Antibody Fv variants against a bacterial DUF5615 domain-containing protein

The site on this bacterial DUF5615 domain-containing protein mixes acidic side chains and exposed backbone with aromatic and aliphatic patches. A binder has to cover the nonpolar surface while supplying hydrogen bonds to the polar groups it shields from water.

Target sequence: MKLLFDHNLSPQLVKLLADLFPESTHVYLLGMDQSEDQEVWNYAQNNDFTIVTRDSDYNELLTLRGFPPKVIWIRRGNCSTTAIETMLRSHLADIQALNDDLTLGVLTLY

Starting Fv: VH: QVQLQESGPGLVKPSETLSLTCTVSGFSVSRSSWHWVRQAPGKGLEWLGVILTNGNTKYNTPFTSRLTISVDTSKNQFSLKLSSVTAADTAVYYCARDDQLAFAHWGQGTLVTVSS VL: EIVLTQSPDFQSVTPKEKVTITCRASQSVFKLLHWYQQKPDQSPKLLIKHATTLESGIPSRFSGSGSGTDFTLTINSLEAEDAATYYCQQSYRYPWTFGQGTKLEIK

The two are predicted to dock like this:
Amino acid sequence: MKLLFDHNLSPQLVKLLADLFPESTHVYLLGMDQSEDQEVWNYAQNNDFTIVTRDSDYNELLTLRGFPPKVIWIRRGNCSTTAIETMLRSHLADIQALNDDLTLGVLTLY
Amino acid sequence: QVQLQESGPGLVKPSETLSLTCTVSGFSVSRSSWHWVRQAPGKGLEWLGVILTNGNTKYNTPFTSRLTISVDTSKNQFSLKLSSVTAADTAVYYCARDDQLAFAHWGQGTLVTVSS
Amino acid sequence: EIVLTQSPDFQSVTPKEKVTITCRASQSVFKLLHWYQQKPDQSPKLLIKHATTLESGIPSRFSGSGSGTDFTLTINSLEAEDAATYYCQQSYRYPWTFGQGTKLEIK
């Protein structure tokens, strides 16, 4: 599974989670950190990424356009990059289930 | 350290199937995307395709009907099959590992000649 | 399909000189442009990834610049061992593509 971290998450997550998600990347590494959400969406769709974001804006794209790509939406307030790493690790089974689900396009993590 | 090694017949007859295997050492084949790239003698590099960690494949347009890339996790290998070959398929074939969307690891390459 | 066009196709250069090779993409590839060196009878070797990031173990005389459609590989103070063919490659969109190559020879 390939994760694409949005600009509202730290690029450090790519290295921190490389053992679980070795093919994941960040919009900054792609040079897309200033791109509109639609361009990030299109890239994720065409390249089989799951978008990870703290923003609700991708939920609108999901509603309007459907999946793929699927979205992991982090709703937990004020937390460190380490807290987000721990959250993603602890929900690995849920993330894998999202990837395999034919009807669900978003996983919300608190 | 990750190492890749191509193996397979160096000579294939026209109209037959070219079959190559890449043996991966120092890394699990199930945890990365794996690519095939070829280079005809005196020519440039041509990307053939990829198999992703989820088993999905993407093939370069001219090869979509002839190319199959697959993984064998029990042997830690991935393979290429190219059907209906002609002299135009004579090339050095490389296997490569996708690391952060760039090819940091390559096999040594193996020459395949298509000749009667 | 994204076409990558390199310039020049061939260049004969004197050691210690600065060399620039350009790669132009037919559409934006953002920073997903990489540079490889290939010596005769050898596998390609990654030099620069993501337009500007020097790969570990590559001499600091190599550098990359650009984003979008226009990219440059620079060799500051060419060494004799830098005689090779250089390729750019994009990984923004399938099919992934390579430039046609730039051959550098030492005078």
């Amino acid at each position: 599974m390939k994760l694409l971290f949005d600009h509202n998450l730290s690029p450090q997550l790519v290295k921190l989670l490389a053992d679980l998600f070795p093919e994941s990347t960040h919009v900054y590494l792609l040079g897309m950190d200033q791109s509109e959400d639609q361009e990030v969406w299109n890239y994720a769709q065409n390249n089989d990424f799951t978008i990870v974001t703290r923003d609700s804006d991708y939920n609108e794209l999901l509603t309007l356009r459907g999946f793929p790509p699927k979205v992991i939406w982090i709703r937990r307030g004020n937390c460190s990059t380490t807290a987000i790493e721990t959250m993603l690790r602890s929900h690995l089974a849920d993330i894998q289930a999202l990837n395999d689900d034919l009807t669900l396009g978003v996983l919300t993590l608190y | 350290q990750v190492q890749l090694q191509e193996s397979g017949p160096g000579l294939v007859k026209p109209s037959e199937t070219l079959s190559l295997t890449c043996t991966v050492s120092g890394f699990s084949v199930s945890r990365s995307s794996w690519h095939w790239v070829r280079q005809a003698p005196g020519k440039g590099l041509e990307w053939l395709g990829v198999i992703l960690t989820n088993g999905n494949t993407k093939y370069n347009t001219p090869f979509t009907s002839r190319l199959t890339i697959s993984v064998d996790t029990s042997k830690n290998q991935f393979s290429l099959k190219l059907s209906s070959v002609t002299a135009a398929d004579t090339a050095v074939y490389y296997c490569a590992r996708d690391d952060q969307l760039a090819f940091a690891h390559w096999g040594q390459g193996t020459l395949v000649t298509v000749s009667s | 399909e994204i076409v990558l066009t390199q310039s020049p196709d061939f260049q004969s250069v004197t050691p210690k000189e600065k060399v620039t090779i350009t790669c132009r993409a037919s559409q934006s590839v953002f920073k997903l442009l990489h540079w490889y060196q290939q010596k005769p009878d050898q596998s390609p070797k990654l030099l620069i990834k993501h337009a500007t990031t020097l790969e570990s173990g590559i001499p600091s005389r190599f550098s990359g610049s650009g984003s979008g459609t226009d990219f440059t590989l620079t060799i500051n103070s060419l060494e004799a061992e830098d005689a090779a063919t250089y390729y750019c490659q994009q990984s923004y969109r399938y099919p992934w593509t390579f430039g046609q190559g730039t051959k550098l020879e030492i005078k």

All structures and binding outcomes here were computed, and none was measured. H: and L: mark the binder's heavy and light chains, unprefixed residues belong to the target, and numbering is sequential along each chain.

In the starting model, H:S33 hydrogen-bonded to E23, while H:R31 and H:Q100 bonded to the backbones of D19 and S24, respectively. The light chain covered L30, G31, M32, E39 and Y43. Each trial was built on and compared with the incumbent, the best design up to that point.

Trial 1. Predicted binding by the L:F30Y and L:Y92W variant trailed far behind that of the starting design. L:F30 in CDR-L1 had rested against G31, M32 and E39, while L:Y92 in CDR-L3 had contacted Y43 and hydrogen-bonded to E39. The variant had no reliable pose. Both side chains grew, so crowding was plausible, but neither could be singled out.

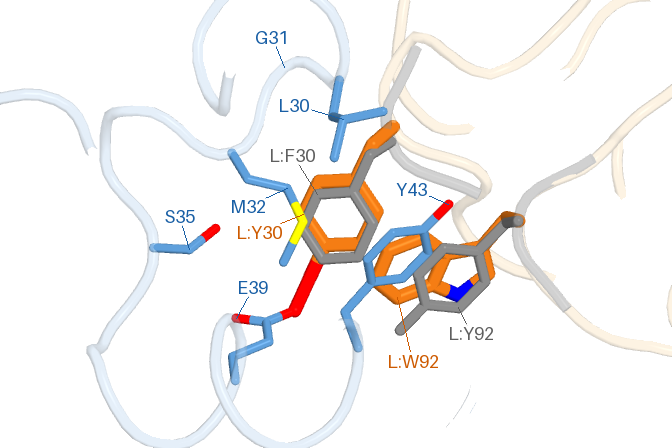
L:F30Y and L:Y92W near G31, M32, E39 and Y43, with old side chains gray, new ones orange and target residues blue. Dashes in these pictures mark polar contacts in a single prediction; only those that persist from model to model count as bonds in the text.

Trial 2. With H:S32N, the modelled result was an improvement in binding. Serine and asparagine both only grazed E23 from this CDR-H1 position, so the contacts did not explain the gain. The replacement was carried forward.

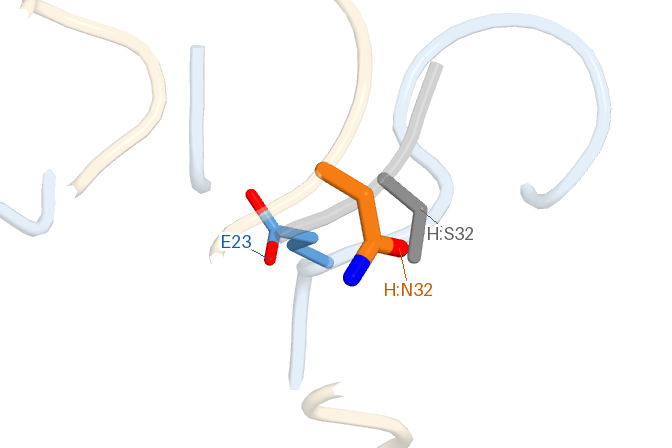
H:S32N beside E23.

Trial 3. The H:N54Y and L:L32F variant was predicted to bind far less strongly than the incumbent. H:N54 in CDR-H2 had lightly touched D48, and L:L32 in CDR-L1 had nestled against L30 and Y43. With two new rings, the binder could not be placed confidently, and their effects could not be separated.

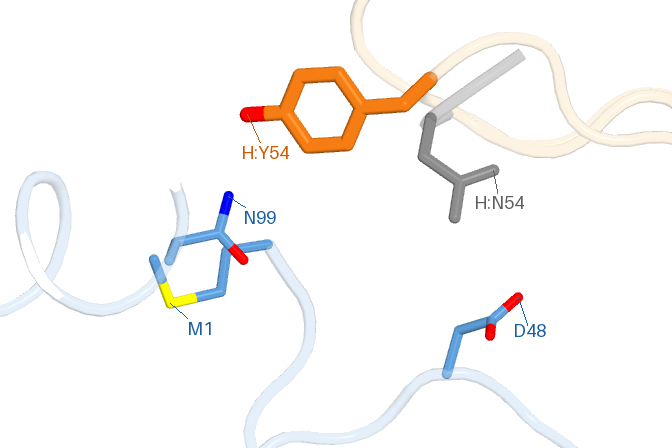
H:N54Y laid onto the earlier pose, near M1, D48 and N99.

Trial 4. H:S33K with L:F30V made computed binding much weaker. H:S33 in CDR-H1 had held E23 through both backbone and side chain, and L:F30 had covered G31, M32 and E39. No dependable pose emerged. Lysine may have been too long despite its complementary charge, or valine too small to replace the ring.

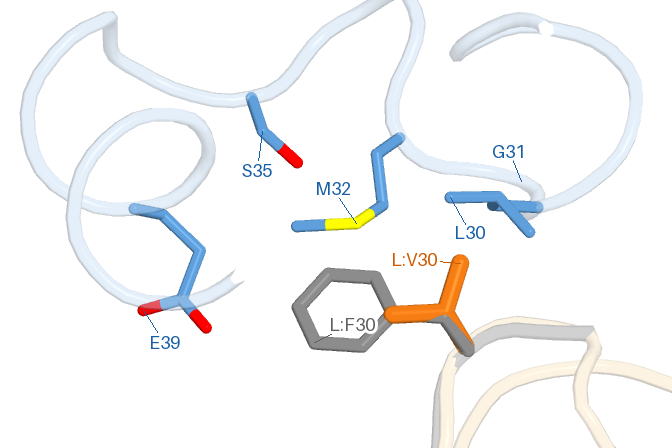
L:F30V laid onto the earlier pose, near G31, M32 and E39.

Trial 5. Modelled binding by the L:L32F variant fell far short of the incumbent's. Leucine had contacted L30 and Y43, whereas phenylalanine met M1 and L20 in a shifted pose, and L:F30 lost G31. The ring probably did not fit the leucine's space. This replacement alone could have accounted for the loss in trial 3, leaving the effect of H:N54Y unknown.

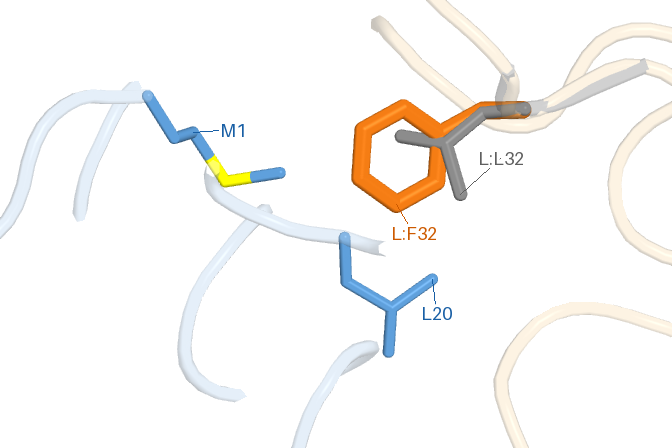
L:L32F near M1 and L20, with the old binder laid onto the new pose.

Trial 6. When the binder took on H:T53H, the predicted result was a loss of binding. The CDR-H2 threonine had only brushed E23; histidine lay against M1 and K2 and hydrogen-bonded to the M1 backbone. These added contacts did not explain the decline.

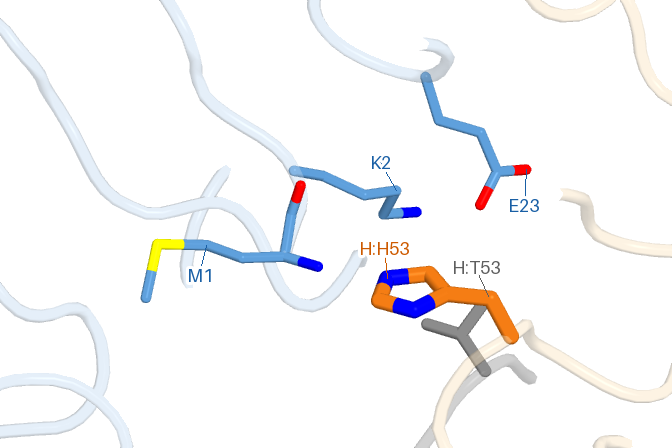
H:T53H with M1, K2 and E23.

Trial 7. The H:Q100Y variant was expected to bind much less strongly than the incumbent. This CDR-H3 position exchanged its hydrogen bond to the S24 backbone for one to the P22 backbone, with the ring against V14 and P22. Elsewhere, H:N32 settled against E23 and L:F30 lost G31. The new packing apparently could not make up for the glutamine's bond.

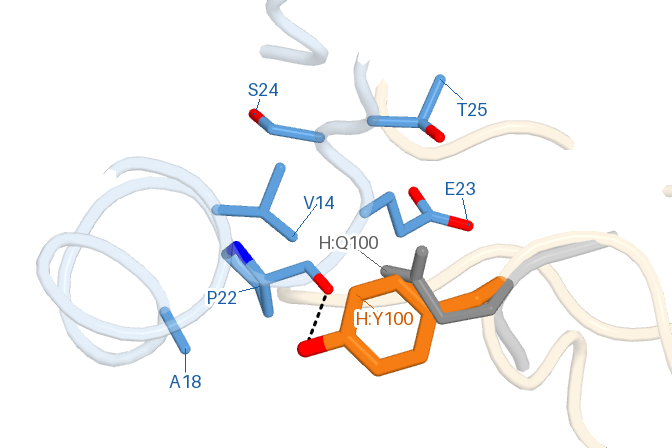
H:Q100Y among V14, P22, S24 and T25.

Trial 8. L:Y92N made predicted binding far weaker. Tyrosine had offered a ring to Y43 and a hydrogen bond to E39, and the variant gave no trustworthy pose. Asparagine can form hydrogen bonds, but probably lacked the reach and surface needed here.

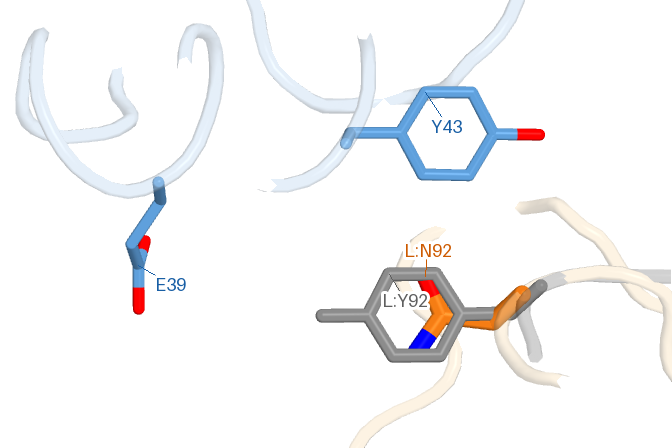
L:Y92N with E39 and Y43.

Trial 9. Computed binding by the H:N32D variant lagged far behind the incumbent's. Asparagine had sat at the edge of E23, and the aspartate variant could not be positioned reliably. Since the two side chains are nearly the same size, repulsion from the E23 carboxylate was a likely cause.

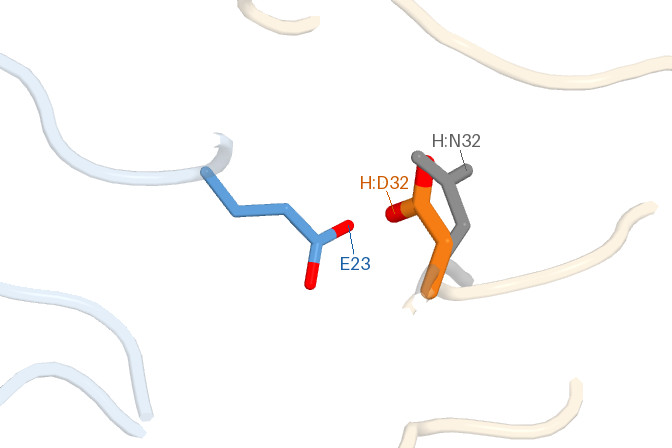
H:N32D laid onto the earlier pose, beside E23.

Trial 10. With L:R93N, the expected result was an improvement in binding. Arginine at this CDR-L3 position had made no lasting contact, while asparagine lightly touched N46. In the heavy chain, H:R31 gained a hydrogen bond to the A18 backbone, and H:T53 gained both packing and a hydrogen bond with E23. The benefit may therefore have been indirect. This variant, retaining H:S32N, became the incumbent.

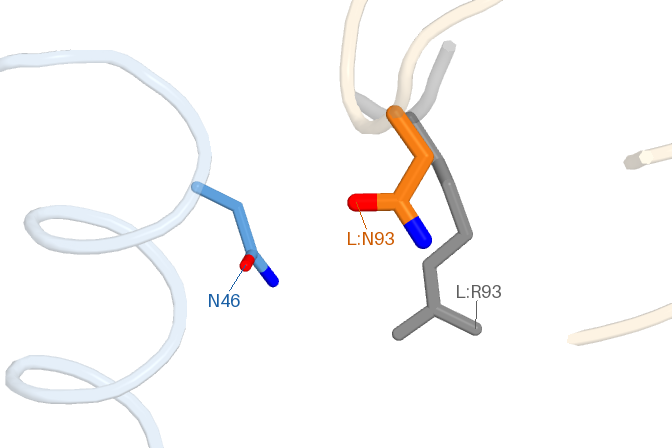
L:R93N beside N46.

Trial 11. The H:S33R variant was modelled as binding far less strongly than the incumbent. Serine had hydrogen-bonded to E23, but arginine yielded no credible pose. Together with the lysine in trial 4, this suggested that compact geometry mattered more here than opposite charge.

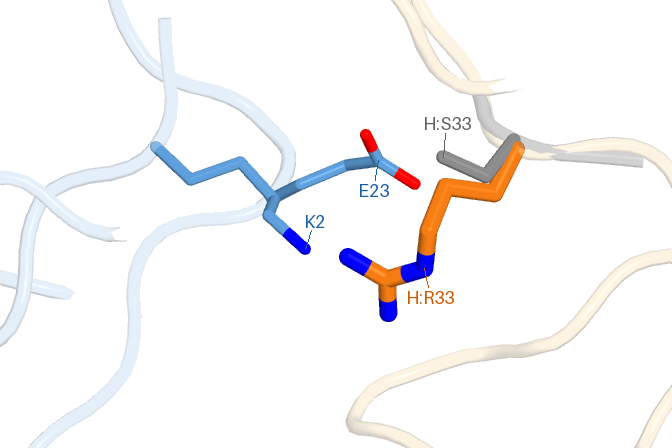
H:S33R laid onto the earlier pose, near K2 and E23.

Trial 12. H:D98L left predicted binding about the same. Leucine removed a CDR-H3 negative charge close to E23 and only skimmed that residue. H:F27 gained contact with P22 and H:N32 with E23, but H:R31 lost its A18 bond, and H:T53 left E23 for the M1 backbone. These changes may have offset any relief of repulsion, and the incumbent stayed.

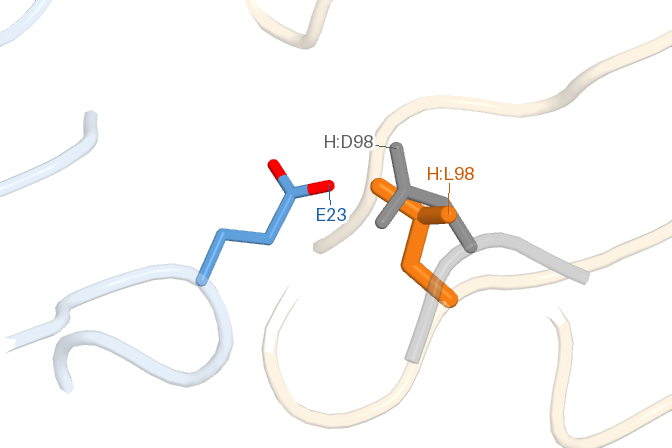
H:D98L beside E23.

Trial 13. Expected binding by the L:S91D variant fell far below the incumbent's. The CDR-L3 serine had grazed Y43, and aspartate grazed both Y43 and N47. Farther away, H:R31 and H:Q100 lost their bonds to the A18 and S24 backbones, suggesting that the added charge disturbed how the heavy chain sat.

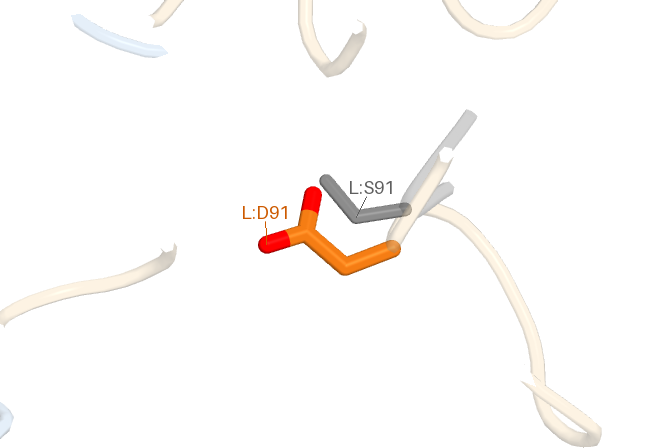
L:S91D, with no target residue close enough to be drawn.

Trial 14. When the binder took on H:Q100D and L:L32V, the computed result was a large loss of binding. Glutamine had hydrogen-bonded to T25 and the S24 backbone, which aspartate scarcely reached. Valine kept L30 but lost Y43. H:T53 gained a bond to the M1 backbone and L:Y92 met M32, while H:R31 lost A18 and H:T53 lost its packing against E23. Both new side chains may have been too short, though their effects were not isolated.

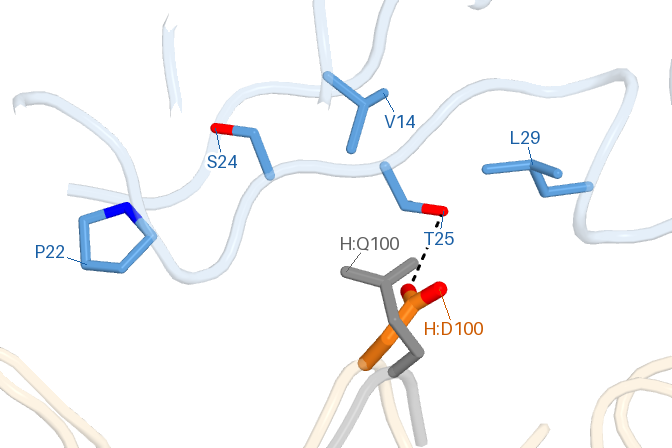
H:Q100D near P22, S24 and T25.

Trial 15. The H:L52I and L:N93H variant was predicted to bind more strongly than the incumbent. In CDR-H2, leucine had only brushed K2 and D48, whereas isoleucine sat against D48, and H:N54 and H:N56 gained hydrogen bonds to it. The histidine gave up the light touch on N46 and made no steady contact. H:F27 gained P22, while H:R31 lost A18 and H:T53 lost its E23 packing. Better engagement of D48 plausibly drove the gain, but neither replacement could take sole credit. Both were kept.

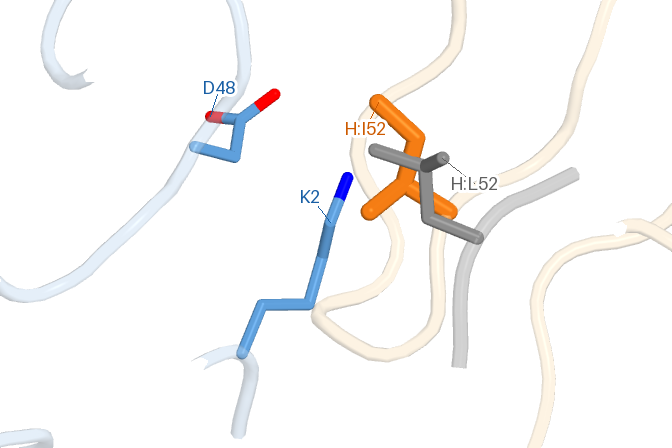
H:L52I with K2 and D48.

Trial 16. H:L101I with L:H50I made modelled binding much weaker. H:L101 in CDR-H3 had leaned on F49, and isoleucine there held no stable contact. In CDR-L2, L:H50 had grazed L29, while its replacement pressed against L30. H:R31 gained contacts with A18 and P22, and H:T53 with M1, but H:F27 lost P22, and H:N54 and H:N56 lost their D48 bonds. The losses at F49 and D48 probably outweighed the gains, and either replacement could have been responsible.

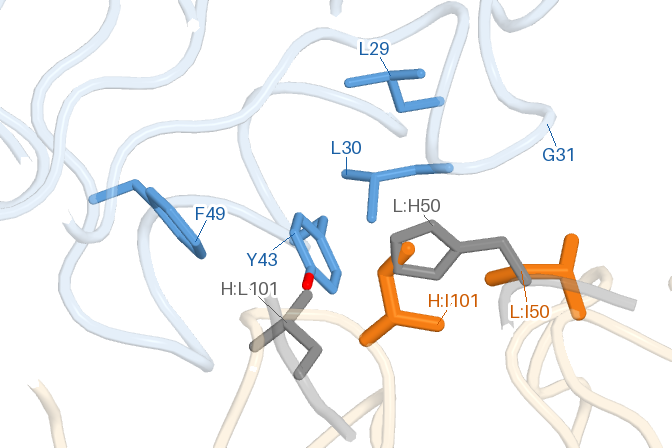
H:L101I and L:H50I near L29, L30, Y43 and F49.

The best design was that of trial 15, with predicted binding far stronger than the start's. It differed from the start by H:S32N, H:L52I and L:R93H, and its interface was modelled with confidence.

Final Fv: VH: QVQLQESGPGLVKPSETLSLTCTVSGFSVSRNSWHWVRQAPGKGLEWLGVIITNGNTKYNTPFTSRLTISVDTSKNQFSLKLSSVTAADTAVYYCARDDQLAFAHWGQGTLVTVSS VL: EIVLTQSPDFQSVTPKEKVTITCRASQSVFKLLHWYQQKPDQSPKLLIKHATTLESGIPSRFSGSGSGTDFTLTINSLEAEDAATYYCQQSYHYPWTFGQGTKLEIK

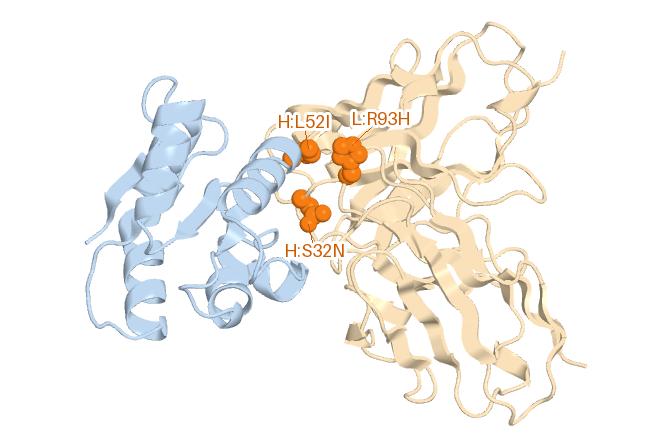
The whole final complex, with the target pale blue, the binder pale orange and side chains that differ from the start as orange spheres.

The predictions favored neutral hydrogen-bonding groups around the target's acids: compact H:S33 and H:T53 at E23, with H:N32 nearby, and H:N54 and H:N56 at D48, supported by H:I52 packing and an H:K58 salt bridge. Exposed backbone was met by H:R31 at D19, by the L:K31 backbone at L30, and by the long amide side chain of H:Q100 at S24.

For packing, the favored design kept aromatic rings at L:F30, over G31, M32 and E39, and at L:Y92, against Y43, although the tyrosine's E39 bond was absent from the final model. It kept leucines at L:L32, against L30 and Y43, and H:L101, against F49, while H:F27 and L:Y94 covered P22 and N47. The predictions argued against new acids at H:32 or L:91, long basic side chains at H:33, rings at L:32, H:53 or H:100, and a small amide in place of L:Y92.